Interviewer: One valine on a target loop has three antibody side chains gathered around it. What protein does it belong to?

Designer: A DUF3240 domain-containing protein from Stenotrophomonas pictorum, possibly just one domain of it. Every structure and binding effect here is a model prediction, and experiments might disagree.

Interviewer: The target sequence is: MMPRVRLCLTFPRSLEATISDVLIAAPGLPGFTLISVEGHGGDFVNASTAERVRGRMDQRVLWMLVDQEKHQQVLALLRATVVSNLVHWWLEPVLDGGQLA

The starting antibody Fv is: VH: DVQLKQSGPGLVQPSQSLSITCTVSGFSLSDYNVHWVRQSPGKGLEWLGVISKHGDTAYNAAFISRLTISKDNSKSQVFFKMNSLQANDTGIYYCGRGGILDAMYYWGQGTSVTVSS VL: DIQMTQTTSSLSASLGDRVTISCRASQDIYEVLNWYQQKPDGTVKLLIYYASRLHSGVPSRFSGSGSGTDYSLTISNLEQEDIATYFCQQAASYPRTFGGGTKLEIK

Folding the sequences together gives this model.
């Protein structure tokens, strides 16, 4: 039984189509989930209305359930096409999972 | 039809700069990455760098201190500038459009560069 | 940097032959490997991407295979137009790197 992990990515909205297209085009990868989120990176967040509107980043979170060894293949595919230092990734352990039926 | 046309060949004096313009047609620079590769007798094919459809860049670490890639989407032009050329920088320089998994589907005609004293 | 090795620098074969060109990576590249053809006039074309995917318009006599560190390009039924130098290239990591090339000649 290969341990399964959740591969997670965060990235700006502008990279959504590029990253999604790479993962969709690649054979043999599992599906992914994409979530729209509001990012608060690195900056001191002030309460003014104008600064809050300007200071909020429209970001995406993407996750996939993969066998632990397969996450490197996913990263290699992304590195082949995506030119950016704004994509962050990590692995989360998965204790158990499956299709309900 | 997709084309990448490069500025003509050049003779470059040692320690001077090389500038190449890649003018593209048949596609938008906002839709595709553009790569730069050179070919030399001593080192074969070398990947130099890329500018993404979004304007982000990545460079081969061996060239990062002296190489700049930029573009103007409205003019359909990608600009390559490399400083401090020496004799071992002699070769043919190519621009190319990336495709699926960023493979270079289309290559420019090449720019022959000779660095001599 | 990932080193790409094509141990055969030149190859001679007859029309109609099957030829296999090898490419080895210094580490796993997860099949993120492309094959290019450079004609004698200097023009370069993509043949294969993702180790085994045939690029549009490329004749079906070209095929790619491999995994891990070992990859190959196979050309069946060699034709006169196949006189060229063939390069492998990995895109799994920065910088992208190329093999040294295999020059194919037809007797």
């Amino acid at each position: 039984m290969m341990p399964r992990v959740r591969l997670c990515l965060t990235f700006p909205r502008s990279l959504e189509a590029t990253i999604s297209d790479v993962l969709i085009a690649a054979p043999g990868l599992p599906g992914f989930t994409l979530i729209s989120v509001e990012g608060h990176g690195g900056d001191f967040v002030n309460a003014s209305t104008a600064e809050r509107v300007r200071g909020r980043m429209d970001q995406r979170v993407l996750w996939m359930l993969v066998d632990q060894e397969k996450h490197q293949q996913v990263l290699a595919l992304l590195r082949a096409t995506v030119v950016s230092n704004l994509v962050h990734w990590w692995l989360e352990p998965v204790l158990d999972g499956g299709q309900l039926a | 039809d997709v084309q990448l046309k490069q500025s003509g060949p050049g003779l470059v004096q040692p320690s001077q700069s090389l500038s190449i313009t890649c003018t593209v047609s048949g596609f938008s620079l906002s839709d595709y990455n553009v790569h730069w590769v050179r070919q030399s007798p001593g080192k074969g094919l070398e990947w130099l760098g890329v500018i993404s459809k979004h304007g982000d860049t990545a460079y081969n670490a061996a060239f990062i201190s002296r190489l700049t890639i930029s573009k103007d989407n409205s003019k359909s032009q990608v600009f390559f500038k490399m400083n401090s050329l020496q004799a071992n920088d002699t070769g043919i320089y190519y621009c190319g459009r990336g495709g699926i998994l960023d493979a270079m589907y289309y290559w420019g005609q090449g720019t022959s560069v000779t660095v001599s004293s | 940097d990932i080193q790409m090795t094509q141990t055969t620098s030149s190859l001679s074969a007859s029309l109609g032959d099957r030829v296999t060109i090898s490419c080895r990576a210094s580490q796993d590249i997860y099949e993120v490997l492309n094959w290019y053809q450079q004609k004698p006039d200097g023009t370069v074309k993509l043949l294969i991407y993702y180790a085994s995917r045939l690029h549009s318009g490329v004749p079906s006599r070209f095929s790619g295979s491999g995994s891990g560190t070992d990859y190959s390009l196979t050309i069946s039924n060699l034709e006169q137009e196949d006189i060229a130098t063939y390069f492998c290239q990995q895109a799994a990591s920065y910088p992208r790197t190329f093999g040294g090339g295999t020059k194919l000649e037809i007797k």

How do they meet?

Designer: The heavy chain, HC, surrounds that valine, V83, and reaches the helix carrying S14, L15 and T18. The light chain, LC, lies along the helix from Q72 to T81. Numbering is sequential along each chain, and residues without a chain label are the target's. Each round edits the template, the best design so far.

Interviewer: What do HC L to Q at position 101 and LC Y to L at position 50 do to affinity?

Designer: They leave predicted affinity about the same, so the template stays. HC L101 rests against L77, while LC Y50 covers P27 and L77 and hydrogen bonds to Q73. Both replacements only graze the target, and the contacts don't explain why that costs so little.

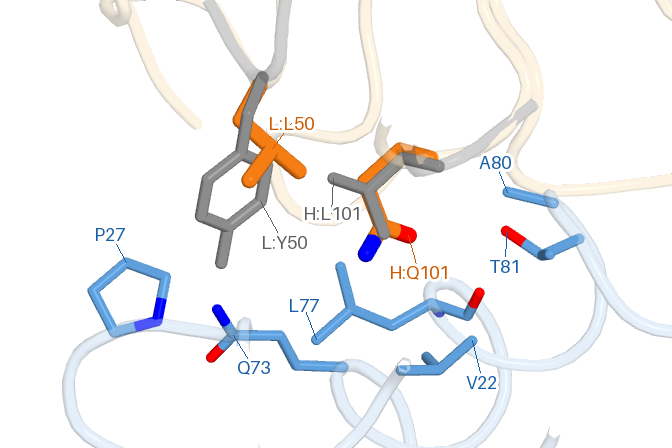
HC L to Q at position 101 and LC Y to L at position 50 near P27, Q73 and L77, with old side chains gray, new ones orange and target residues blue. These views use one predicted model apiece and draw its polar contacts as dashes; the discussion ignores those that don't recur across predictions.

Interviewer: Do HC I to T at position 100 and HC D to N at position 102 strengthen binding?

Designer: Yes, predicted binding strengthens, and this becomes the template. HC position 100 has no steady contact either way. HC D102 merely leans on T81, whereas asparagine hydrogen bonds to the A80 and T81 backbone. Its amide can donate to carbonyls at a helix end, which aspartate cannot. That may outweigh bonds lost from HC N33 and HC H54, though neither edit is isolated.

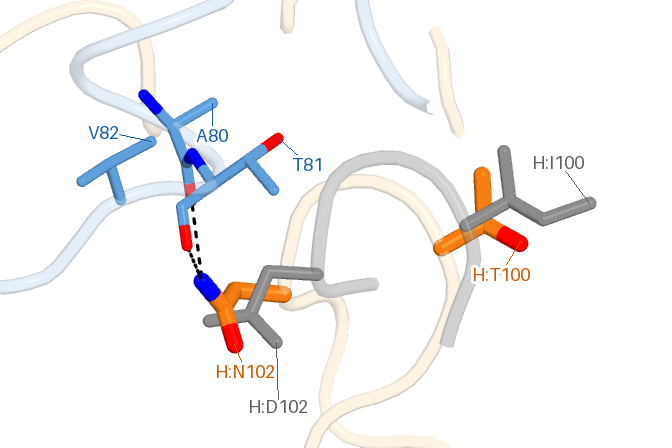
HC D to N at position 102 and HC I to T at position 100, with A80, T81 and V82.

Interviewer: What's the likely effect of HC L to Y at position 101, LC Y to Q at position 94 and LC R to F at position 96?

Designer: Likely a large loss, with no reliable binding pose. In the template, HC L101 touches L77 and A80, LC Y94 bonds to the R79 and V82 backbone, and LC R96 to that of R79 and A80. Disturbing all three probably undoes the grip on the helix end.

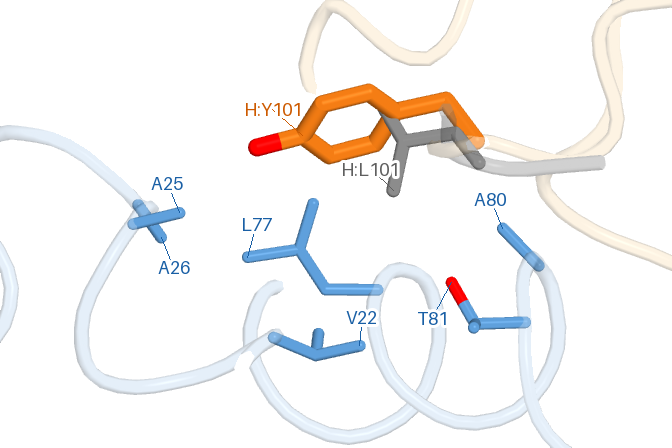
HC L to Y at position 101, with V22, L77, A80 and T81.

Interviewer: How does affinity respond to HC V to Y at position 50 and HC D to A at position 56?

Designer: Predicted affinity falls sharply. The tyrosine keeps valine's contact with V83 and adds a backbone hydrogen bond, but alanine gives up aspartate's contacts with V83 and S84. HC S52 also leaves V83, so the ring may disrupt a fit that suits smaller side chains.

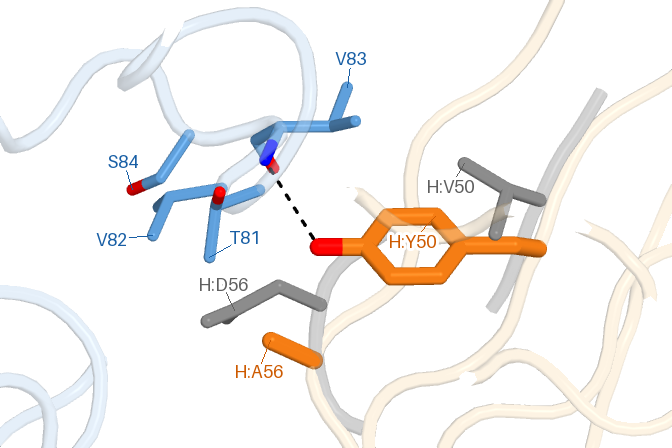
HC V to Y at position 50 and HC D to A at position 56, with V83 and S84.

Interviewer: Is binding stronger with LC S to T at position 93 and LC R to L at position 96?

Designer: No, it is predicted to be much weaker. LC position 93 only brushes R79 either way. Leucine cannot replace the arginine's hydrogen bonds to the R79 and A80 backbone, and LC Y94 loses its V82 bond too. The missing arginine is the likelier cause.

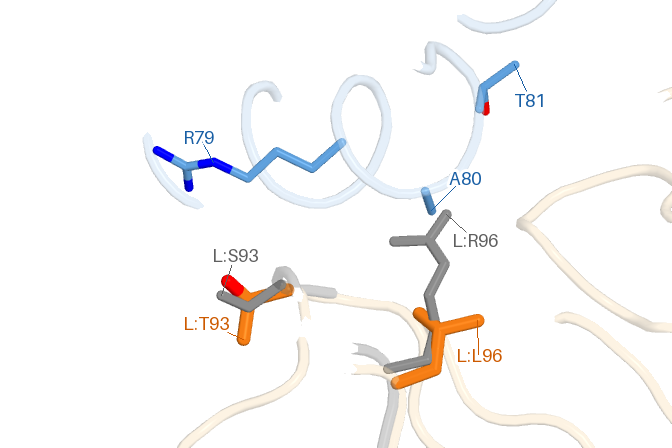
LC R to L at position 96 and LC S to T at position 93, with R79, A80 and T81.

Interviewer: What should we expect from HC D to W at position 56 and HC N to V at position 102?

Designer: A large predicted loss. Tryptophan trades V83 for N46, N85 and L86 while keeping S84. Valine touches A80, but its side chain cannot make asparagine's hydrogen bonds. The broader contact apparently doesn't compensate.

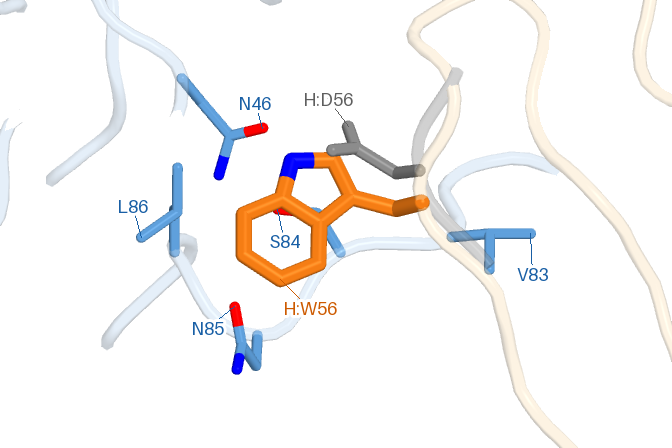
HC D to W at position 56, with N46, V83, S84, N85 and L86.

Interviewer: What do HC L to W at position 101 and LC R to I at position 96 do?

Designer: They reduce predicted affinity. Tryptophan keeps L77 but loses A80, and isoleucine makes no lasting contact. HC N102 picks up a bond to the R79 backbone while dropping T81, which seems a poor substitute for the arginine's bonds.

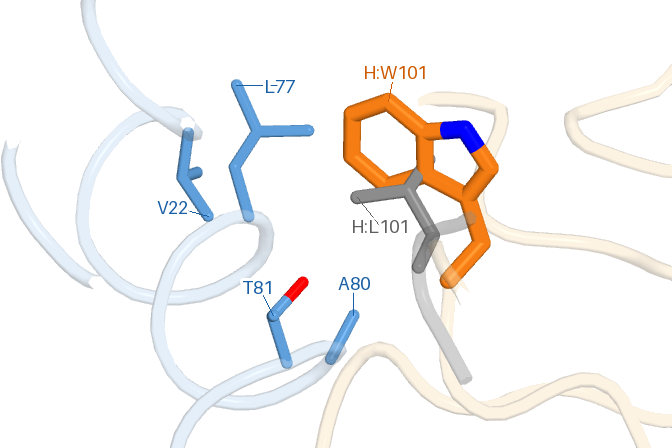
HC L to W at position 101, with V22, L77, A80 and T81.

Interviewer: Do HC N to D at position 33 and LC V to I at position 32 improve binding?

Designer: Yes, the prediction improves, and both enter the template. HC position 33 only skims T81 and V83, before and after. LC V32 touches A76, while isoleucine also reaches L77 and A80. Its extra carbon plausibly fills space against this nonpolar helix face, though the aspartate may contribute.

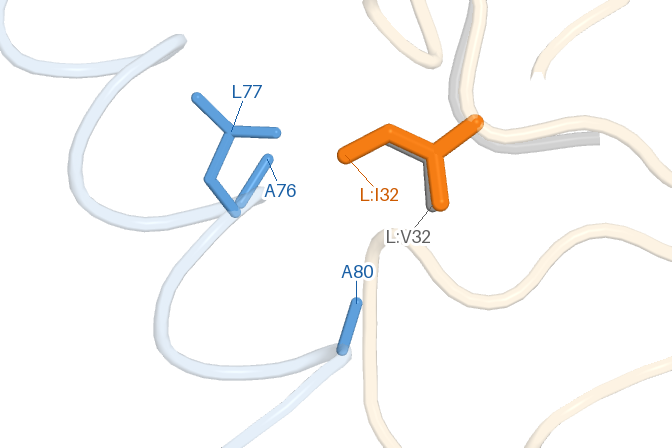
LC V to I at position 32, with A76, L77 and A80.

Interviewer: What's the likely result of HC A to P at position 58 and HC N to H at position 102?

Designer: Likely a large loss. Proline sits closer to V83 than alanine does, and histidine retains the backbone bonds to A80 and T81. However, HC D56 loses V83 and HC L101 loses A80. The rigid proline or bulkier histidine may displace its neighbours.

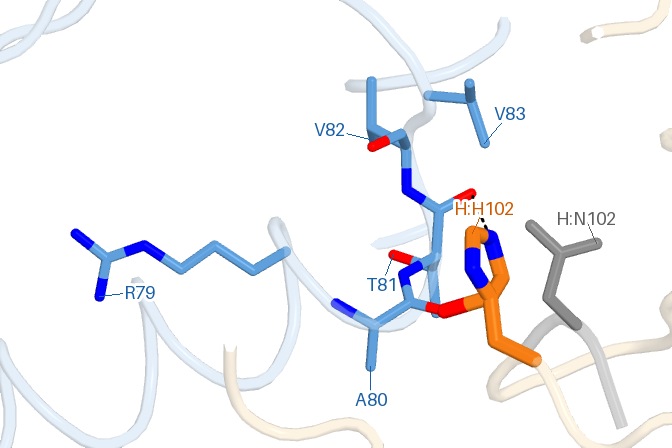
HC N to H at position 102, with R79, A80 and T81.

Interviewer: What happens to affinity with HC D to E at position 56 and LC Y to W at position 50?

Designer: It drops steeply in the prediction. Glutamate keeps S84 but loses V83. Tryptophan spreads from L77 onto A26, P27 and Q73, yet LC I32 loses A80 and LC Y94 loses R79. The gains at the edge may come at the centre's expense.

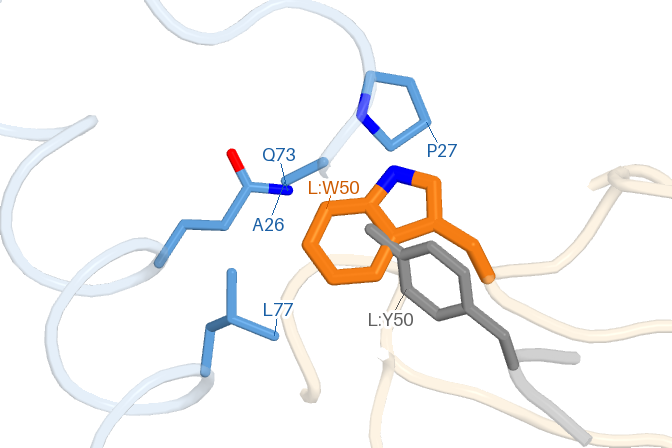
LC Y to W at position 50, with A26, P27, Q73 and L77.

Interviewer: Does binding strengthen with HC A to K at position 58, HC M to L at position 104 and LC A to T at position 91?

Designer: Yes, it is predicted to, and all three join the template. Before and after, HC position 58 grazes V83, HC position 104 has no steady contact, and LC position 91 grazes A76, R79 and A80. Elsewhere, HC K53 gains a hydrogen bond to T18 and LC Y30 one to Q72, so the benefit may be indirect.

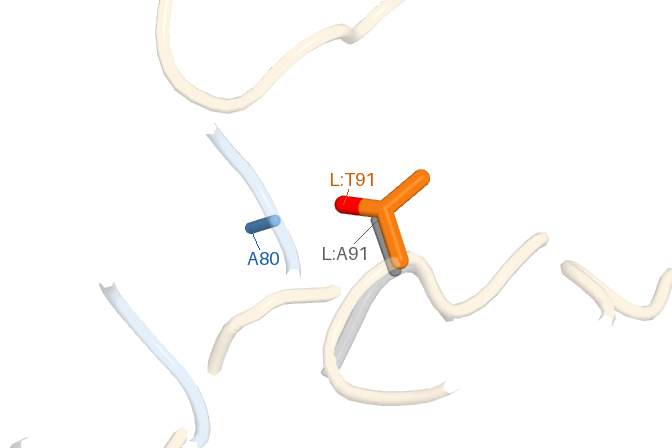
LC A to T at position 91, with A80.

Interviewer: What's expected from HC S to R at position 52 and LC Y to F at position 30?

Designer: A large predicted loss. Serine fits against V83, but arginine scarcely reaches it. The pose shifts, and HC V50 and HC D56 lose V83 too, which suggests crowding. Phenylalanine still covers Q72, Q73 and A76 and gains a backbone bond to Q73, but lacks the hydroxyl for bonding to Q72.

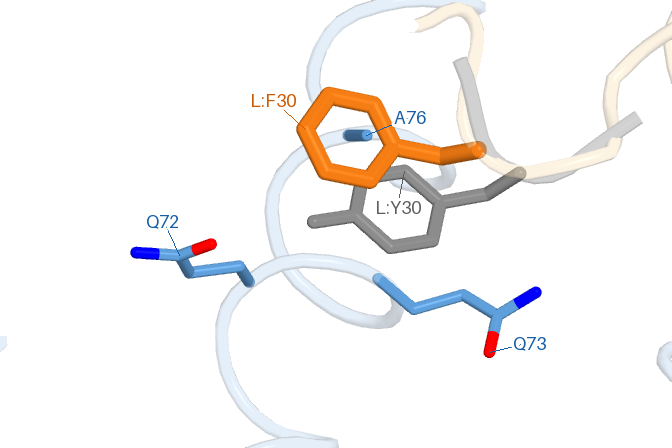
LC Y to F at position 30, with Q72, Q73 and A76.

Interviewer: How do HC D to E at position 33 and LC Y to F at position 94 affect affinity?

Designer: They lower it in the model. Glutamate loses aspartate's faint contacts. Phenylalanine touches R79 and V83, but without a hydroxyl it drops the R79 and V82 backbone bonds, a plausible cause. HC S52 and HC D56 also slip off V83.

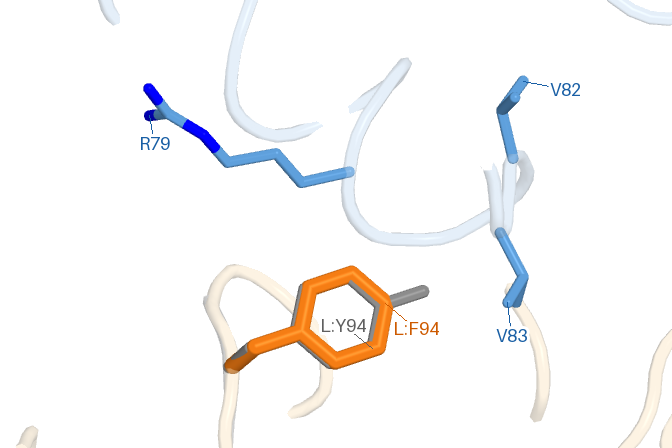
LC Y to F at position 94, with R79, V82 and V83.

Interviewer: Do HC V to E at position 50, HC N to S at position 102 and LC A to D at position 92 help binding?

Designer: No, predicted binding is far weaker, and no trustworthy pose emerges. The edits put a charge where valine meets V83, shorten the side chain bonding to A80, and add another charge near A76 and R79. Any of these could be responsible.

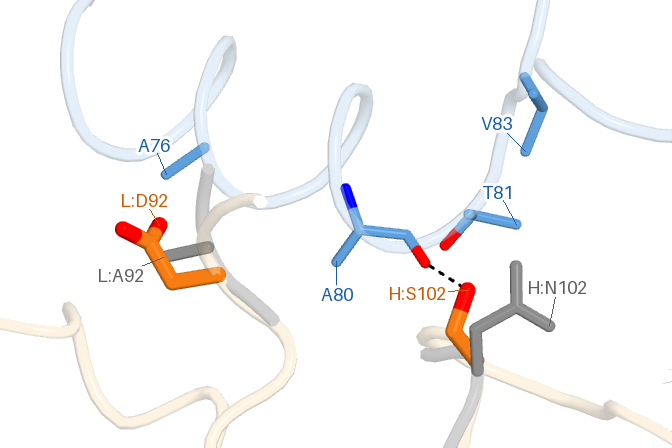
HC N to S at position 102 and LC A to D at position 92, with A76, A80, T81 and V83.

Interviewer: What's the likely effect of HC L to I at position 101, LC I to M at position 32 and LC Y to L at position 94?

Designer: Likely a large loss. Methionine preserves the A76 and L77 contacts, but HC I101 keeps only A80, losing L77. LC L94 has no steady contact, so the tyrosine's backbone bonds vanish again, probably accounting for part of the drop.

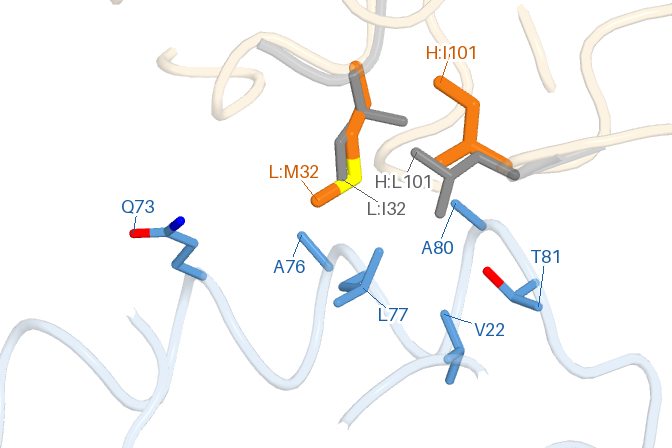
LC I to M at position 32 and HC L to I at position 101, with A76, L77 and A80.

Interviewer: Where do HC N to Y at position 102 and LC A to V at position 92 take affinity?

Designer: Far down in the prediction, with no dependable pose. Asparagine bonds to the A80 backbone, and the alanine lies just beside A76 and R79. Both replacements are larger, so there may be too little room.

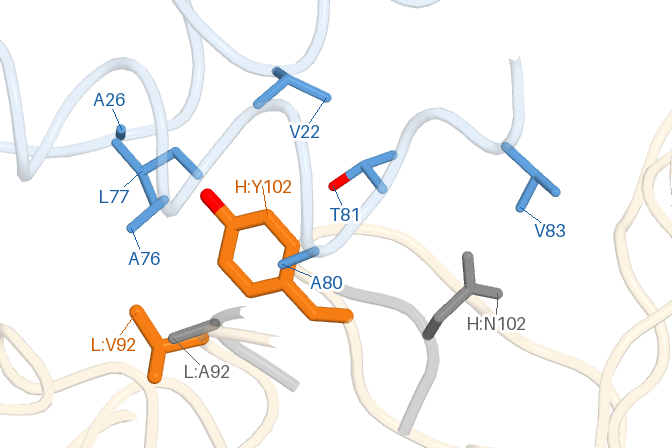
HC N to Y at position 102 and LC A to V at position 92, with A76, A80 and T81.

Interviewer: Do HC H to E at position 54 and LC T to S at position 91 strengthen binding?

Designer: No, predicted binding stays about the same, and the template is unchanged. Histidine only brushes S14, L15 and T18, whereas glutamate rests on L15 and bonds to T18. LC position 91 stays marginal, and LC Y30 loses its Q72 bond, so the changes may cancel.

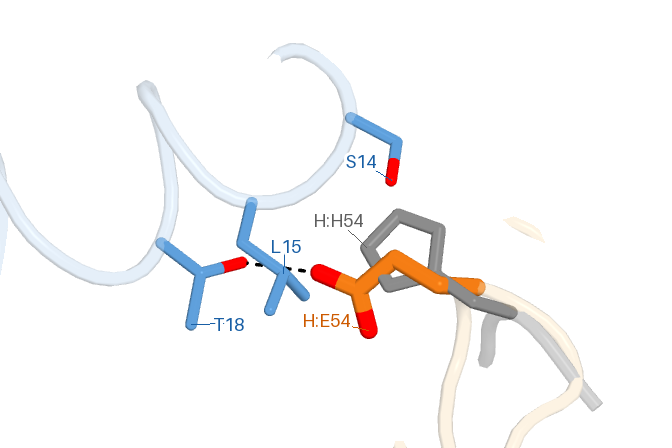
HC H to E at position 54, with S14, L15 and T18.

Interviewer: What's likely with HC L to K at position 101 and LC Y to H at position 30?

Designer: Likely a large loss. Lysine abandons L77 and A80, perhaps because its charge suits that nonpolar patch poorly. Histidine keeps tyrosine's contacts with Q72, Q73 and A76, but not the hydrogen bond to Q72.

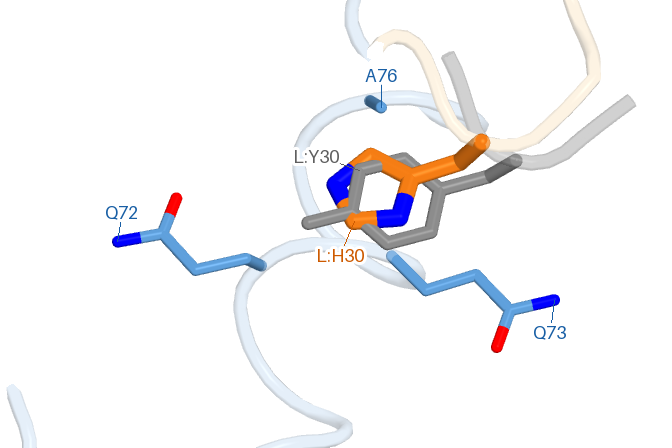
LC Y to H at position 30, with Q72, Q73 and A76.

Interviewer: Which design comes out best overall?

Designer: The template from round 11, predicted to bind far better than the start. It carries HC D33, K58, T100, N102 and L104, plus LC I32 and T91.

Its sequence is: VH: DVQLKQSGPGLVQPSQSLSITCTVSGFSLSDYDVHWVRQSPGKGLEWLGVISKHGDTKYNAAFISRLTISKDNSKSQVFFKMNSLQANDTGIYYCGRGGTLNALYYWGQGTSVTVSS VL: DIQMTQTTSSLSASLGDRVTISCRASQDIYEILNWYQQKPDGTVKLLIYYASRLHSGVPSRFSGSGSGTDYSLTISNLEQEDIATYFCQQTASYPRTFGGGTKLEIK

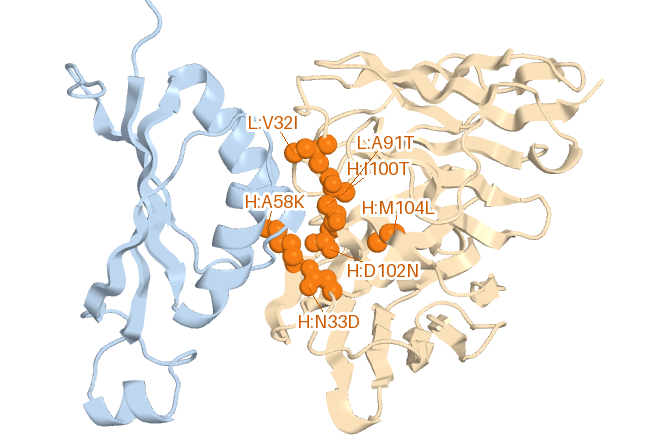
The whole final complex, with the target pale blue, the binder pale orange and side chains that differ from the start as orange spheres.

Interviewer: So what does this target want from a binder?

Designer: The predictions favor hydrogen bond donors for the backbone from R79 to V82, supplied by HC N102, LC Y94 and LC R96. They favor medium nonpolar side chains, LC I32 and HC L101, against A76, L77 and A80, though glutamine at HC position 101 is tolerated in one pairing. Around V83 they favor compact HC V50, S52 and D56. At the edges, LC Y30 bonds to Q72 and HC K53 to T18.

Since the edits come in groups, individual blame is uncertain. Still, the predictions argue against removing those donors, crowding V83, enlarging HC position 102 or putting lysine against L77, and extra contact from a bigger ring is no assurance of a gain.